Interviewer: The target is a DUF2945 domain-containing protein from Paenibacillus, possibly just one domain of it.

Target sequence: MSKFKKGDAVQWTSQGQGRTTTKRGTVHIKVLAMRNPGHFLPEGTKKSHIKFDLRVAEFERFIIAVPRGGKSQIIDYYCPRPSLLQLVEEGDNQ

Starting minibinder: SEDYRRAYREVFAALSPADQAALQEAYRRIKAGVRRIRGLPFREQVRYLDGYVAELRRRFGLPSSYASQILDLILEEVAAEQ

Here is the predicted structure of the unmutated complex.
Amino acid sequence: MSKFKKGDAVQWTSQGQGRTTTKRGTVHIKVLAMRNPGHFLPEGTKKSHIKFDLRVAEFERFIIAVPRGGKSQIIDYYCPRPSLLQLVEEGDNQ
Amino acid sequence: SEDYRRAYREVFAALSPADQAALQEAYRRIKAGVRRIRGLPFREQVRYLDGYVAELRRRFGLPSSYASQILDLILEEVAAEQ
């Protein structure tokens, strides 16, 4: 069965520009192998809010919705390698 | 999966009887197409799958996510035939 489902709170660690960053978000949707991930983003999602390359993969993966936080209403969408994702248990947020 | 089946039922229930019949026909035809393309190279399969999503969107006025989940239901059914 799939490792994650829509609505799961997840986190992962990524590196960029010599930094390690932990991001946390909600599973938006599963994308099966060979499927175009752009087809699974909400209608009208701005390109600047898509934080991954929209190329097709040979493996199942998950689009993660990450609010920018604070007073911002912006949601950024990520698609990290599935092996990097860790479930954040419900109620684990404090 | 139950999520894909739910998406299909929601789309179906919102259509006129004529469009319901058209969706059932498209479903059968796309399913047959999915069976036929399984031996093709990866990029060819992707091209056909994207085409099926586009067809569902145009014919039934569906958001991309609904059309995509209907295709995923078909893919699951074909995979289960193995």

Designer: All structures and binding outcomes here are computed, not measured.

Interviewer: The first trial changes the binder with R57->K, S68->G and D72->Y. Is weaker binding predicted?

Designer: Yes, far weaker, with no reliable binding pose predicted. In helix 4, S68 hydrogen-bonds through its backbone to the target's R35 and touches F40, while D72 salt-bridges to R35 and meets L32. R57, in helix 3, only grazes target E43. Tyrosine removes the charge pairing and glycine may loosen the helix, but their effects can't be separated.

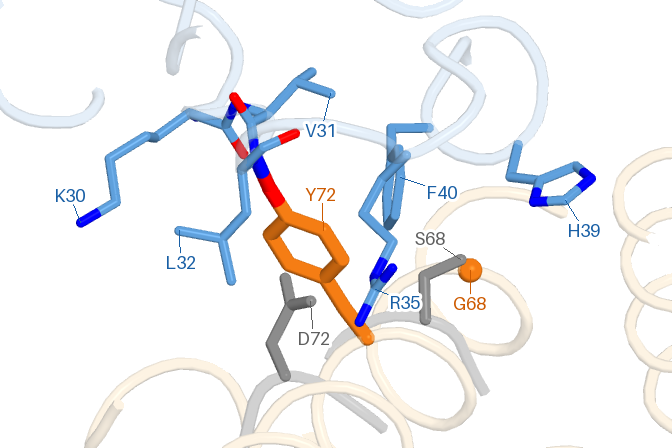
D72->Y and S68->G near target L32, R35 and F40, with old side chains gray, new ones orange and target residues blue. Each close-up shows one of several predicted models, with close polar atoms joined by dashes; the text counts only contacts that most of the models share.

Interviewer: True or false: S65->H is predicted to cost the binder some binding.

Designer: False; predicted binding is retained. Serine and histidine alike only brush the target's H39 from helix 4, so this side chain probably contributes little. The starting design remains the parent sequence.

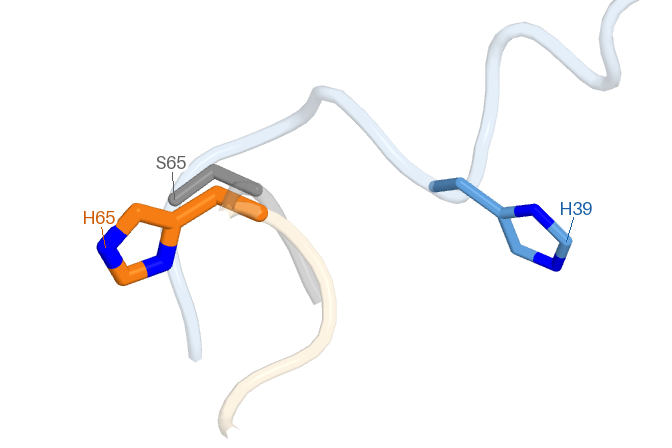
S65->H beside target H39.

Interviewer: Which way do F42->Y, S65->D and L75->A together shift predicted affinity?

Designer: Sharply downward in the prediction, which finds no convincing pose. F42, in helix 3, nestles against the target's M34, V56, A57 and E58, and an added hydroxyl may suit that largely nonpolar patch poorly. S65 and L75 only skim target H39 and R35 respectively, though either change could share the blame.

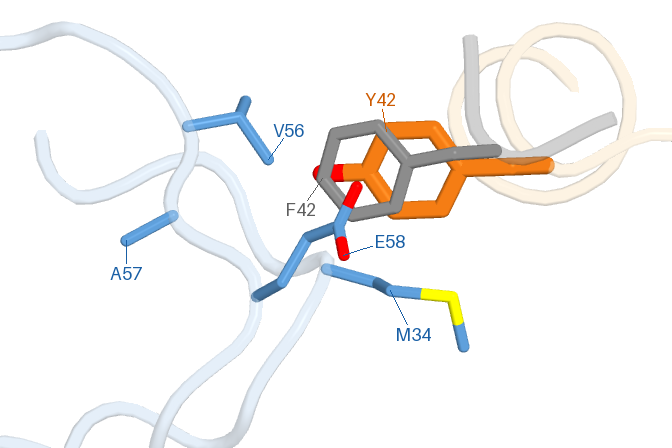
F42->Y with target M34, V56, A57 and E58.

Interviewer: Is the L71->K variant expected to bind less well than the parent sequence?

Designer: Yes, much less well, and the modelled pose becomes uncertain. L71 lies against the target's R35 from helix 4. Lysine probably trades nonpolar packing for repulsion between positive charges.

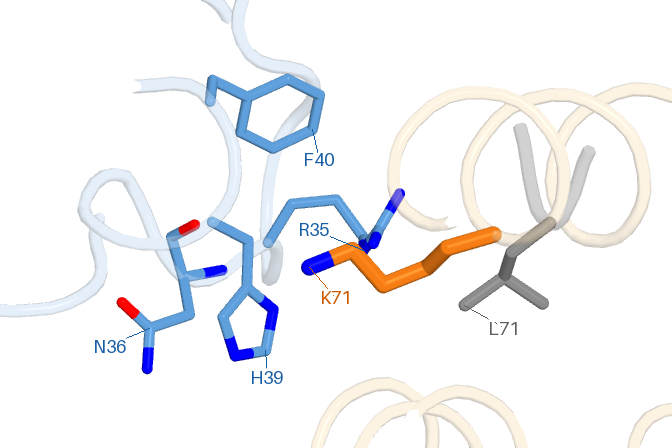
L71->K, overlaid on the parent's pose, near target R35, N36, H39 and F40.

Interviewer: True or false: S68->L with L75->W sacrifices modelled binding.

Designer: True; a large loss is predicted, with no trustworthy pose. Serine 68 sits against the target's R35 and F40, and leucine 75 at the fringe of R35. Both replacements are bulkier and may keep helix 4 from settling there.

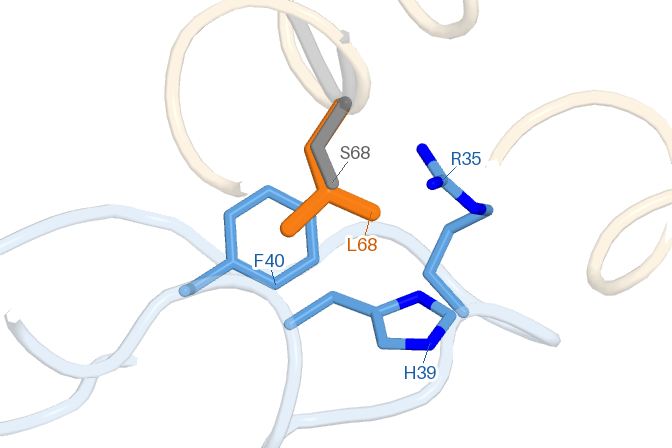
S68->L, overlaid on the parent's pose, near target R35, H39 and F40.

Interviewer: Predict the direction for F42->Y, L49->I and D50->L, all in helix 3.

Designer: Downward; predicted affinity drops steeply, and no pose is convincing. L49 lightly touches the target's M34 and R35, and D50 rests on H39, where leucine removes a negative charge. Tyrosine at 42 is suspect again, but it never appears alone.

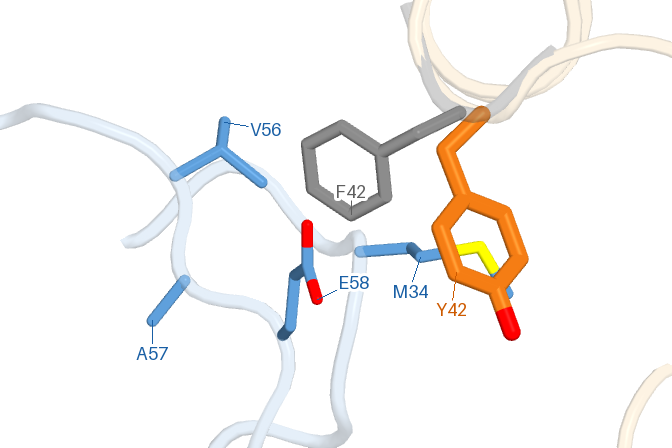
F42->Y, overlaid on the parent's pose, with target M34, V56, A57 and E58.

Interviewer: Would you expect Q45->R to weaken binding?

Designer: No, far better binding is predicted, and this becomes the parent sequence. Both residues lie against the target's M34 from helix 3, so the local contact doesn't explain the gain. Elsewhere, helix 1 engages: binder D3 touches target K6 and hydrogen-bonds to its backbone, and binder Y4 meets target I29. That may outweigh the loosening of binder F42 from A57 and binder V53 from H39.

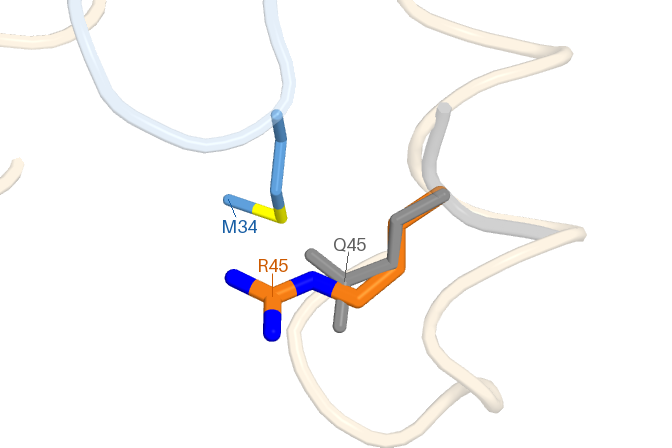
Q45->R beside target M34.

Interviewer: True or false: D72->I is expected to give up binding.

Designer: True; predicted binding falls heavily, leaving no dependable pose. Aspartate touches the target's L32, R35 and F40 and salt-bridges to R35. Isoleucine might suit the hydrophobic neighbours, but it offers the arginine no polar partner, which is plausibly the problem.

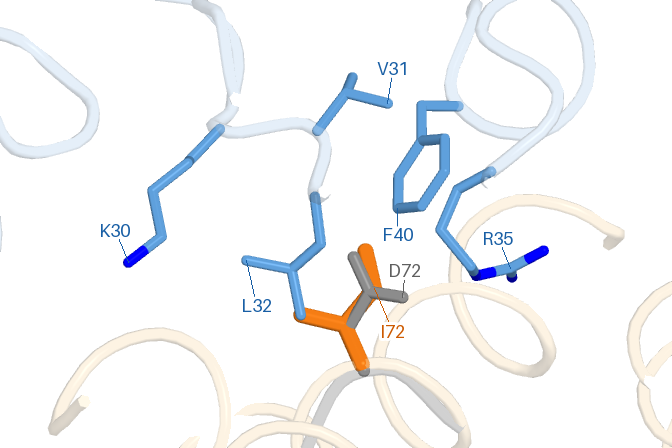
D72->I, overlaid on the parent's pose, near target L32, R35 and F40.

Interviewer: Where does S64->Y send computed affinity?

Designer: Far down, by prediction. In helix 4, serine hydrogen-bonds to the backbone of target H39, and through its own backbone to target E43. Tyrosine still touches and bonds to H39, but the E43 link goes, as do helix 1's contacts with target K6 and I29. The large ring may shift how the binder sits.

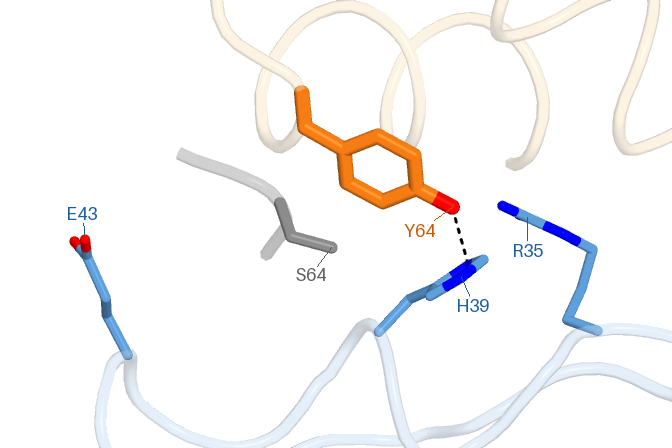
S64->Y with target R35, H39 and E43.

Interviewer: Is weaker binding predicted for L75->T?

Designer: No, comparable binding is predicted. Leucine touches the target's L32 and R35, while threonine keeps only L32. Binder L49 and S68 add contacts with R35, and E76 with L32, perhaps compensating. The parent sequence keeps leucine.

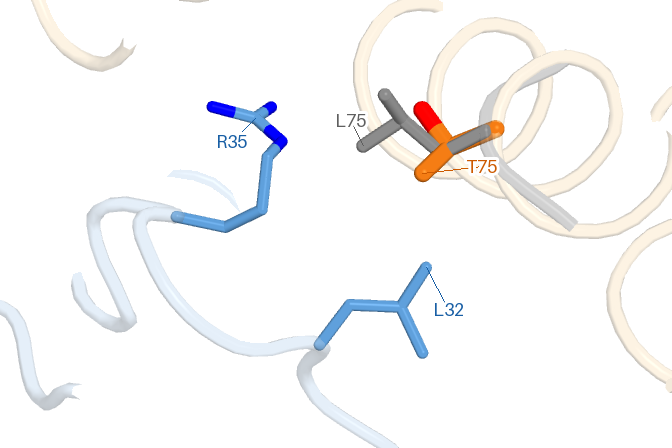
L75->T beside target L32 and R35.

Interviewer: True or false: V53->Q with S68->Y costs modelled binding.

Designer: True, and the predicted cost is large. Glutamine turns a faint helix 3 contact into a hydrogen bond with the target's R35 and packing on H39. Tyrosine spreads over target I29, H39 and F40, but position 68 loses its backbone bond to R35, and helix 1 lets go of target K6 and I29. Local gains seem to come at the expense of overall fit.

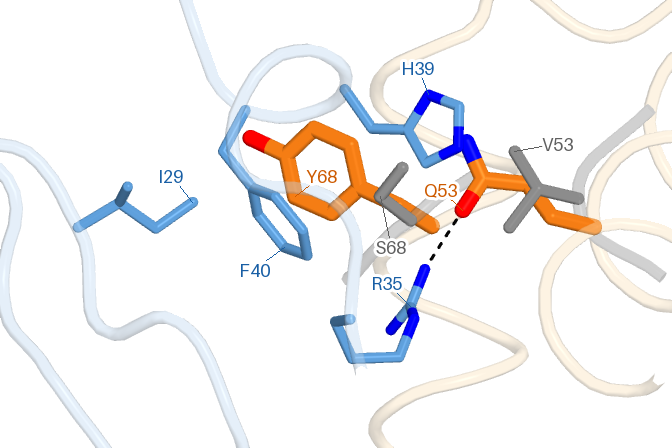
S68->Y and V53->Q among target I29, R35, H39 and F40.

Interviewer: Predict how R45->M with S64->T shifts affinity.

Designer: Upward; affinity is expected to rise, and both changes enter the parent sequence. Methionine keeps the contact with the target's M34, a reasonable nonpolar match. Threonine stays against target H39 but lacks serine's hydrogen bonds to H39 and E43, and binder L49 slips off M34. The contacts don't account for the improvement, and neither change can claim it alone.

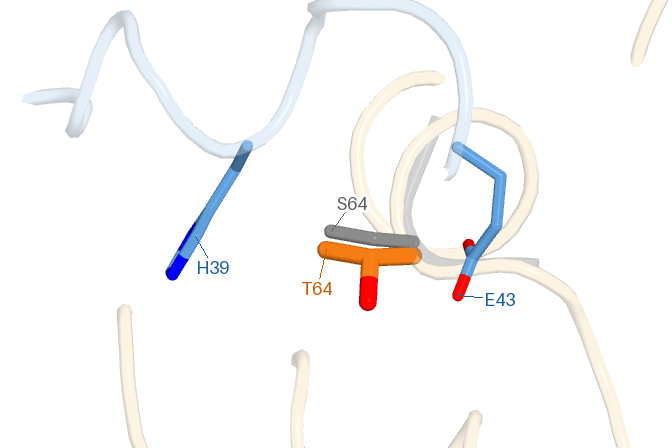
S64->T near target H39 and E43.

Interviewer: Would you expect the variant with R29->A, F42->E and V53->I to bind less well?

Designer: Yes, weaker binding is predicted. Binder position 29, in helix 2, has no lasting target contact either way, and 53 still only grazes target R35 and H39. Glutamate at 42 keeps target M34 but loses V56 and E58, and binder M45 and V46 also lose their packing on that patch. An acid replacing a hydrophobic ring near the acidic E58 is the likeliest cause.

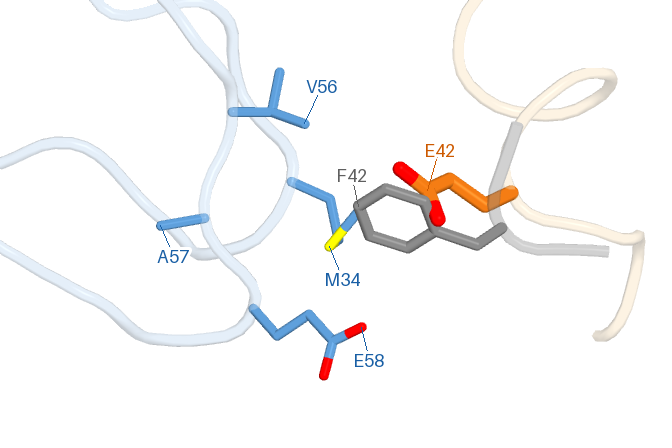
F42->E with target M34, V56, A57 and E58.

Interviewer: True or false: D72->N is predicted to lose binding.

Designer: False; modelled binding holds about level. Asparagine still touches the target's L32 and F40 and hydrogen-bonds to R35, although the salt bridges to R35 from both 72 and binder D50 disappear. Given the isoleucine result, polarity seems to matter more here than charge. The parent sequence is unchanged.

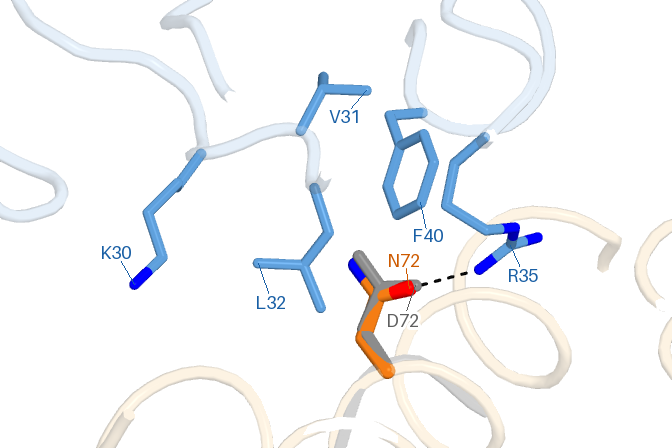
D72->N near target L32, R35 and F40.

Interviewer: Which direction for L49->Y, S68->A and D72->S?

Designer: Upward in predicted affinity, so all three are carried forward. Tyrosine leans on the target's M34 and R35, which leucine hardly reached. Alanine keeps the backbone bond to R35 and the F40 contact, and adds H39. Serine keeps L32 and hydrogen-bonds to R35, giving up F40 and the salt bridge. Binder V53 regains H39, while D50 loses its bridge to R35. Small helix 4 residues may allow a closer fit as tyrosine fills space, but the credit is collective.

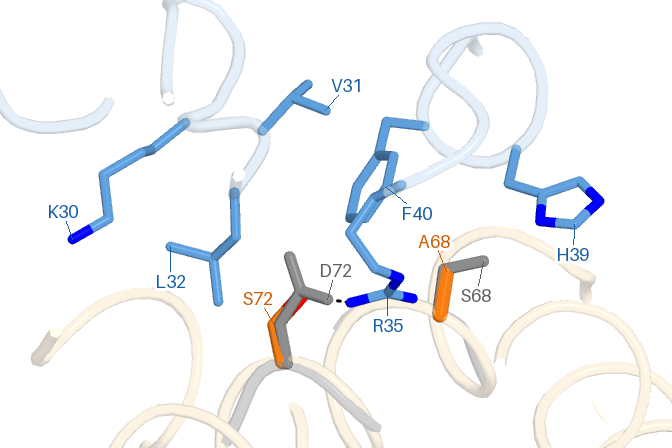
D72->S and S68->A near target L32, R35, H39 and F40.

Interviewer: Is weaker binding expected with Y4->W, A68->Y and L71->F?

Designer: Yes, far weaker, with no credible pose predicted. Y4 lies along the target's I29, K30 and L32 and hydrogen-bonds to the K30 backbone, which tryptophan may not reproduce. A68 and L71 sit against target R35, where rings could crowd the interface. No single culprit is isolated.

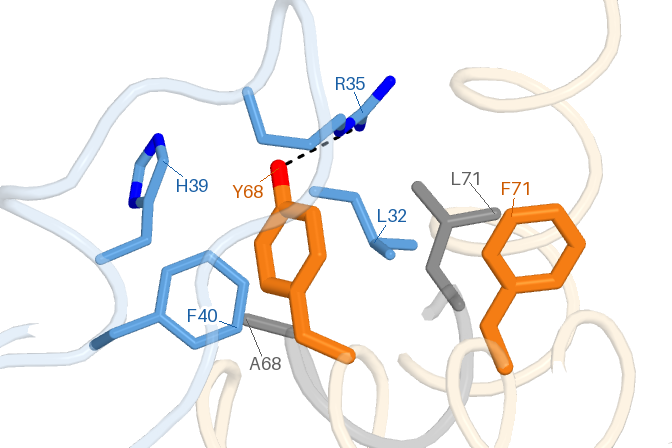
A68->Y and L71->F near target L32, R35, H39 and F40.

Interviewer: Which design comes out best overall?

Designer: The one carrying Q45->M, L49->Y, S64->T, S68->A and D72->S. It has a confidently modelled interface and is predicted to bind far better than the start.

Final sequence: SEDYRRAYREVFAALSPADQAALQEAYRRIKAGVRRIRGLPFREMVRYYDGYVAELRRRFGLPTSYAAQILSLILEEVAAEQ

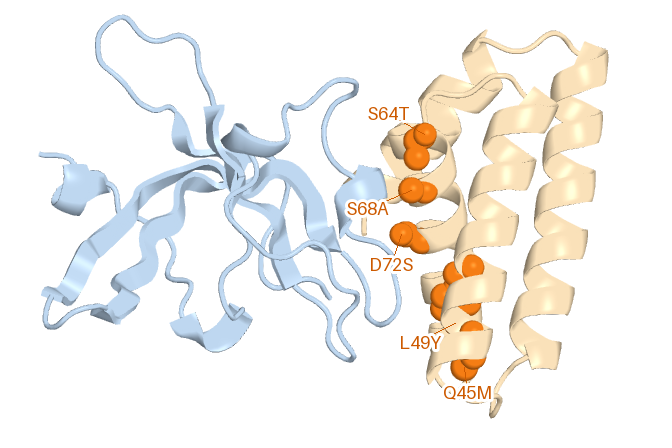
The final complex, with the target pale blue, the binder pale orange and the side chains that differ from the start as orange spheres.

Interviewer: What does this target want from a binder?

Designer: The predictions favor nonpolar cover for the target's M34, supplied by binder F42, M45, V46 and Y49, with F42 and V46 also reaching V56. Around target R35, they favor leucine at binder 71 and a small hydrogen-bonding residue at 72, which need not be charged. Near target H39 and F40, they favor compact residues at binder 64 and 68. Binder D3 and Y4 extend the interface to target K6 and the I29 to L32 stretch, while binder 65 and 75 tolerate some variation.

They argue against lysine at binder 71, isoleucine at 72 and tyrosine at 64. Bulk at 68 and replacing F42 also look unfavorable, though that evidence comes only from combined changes.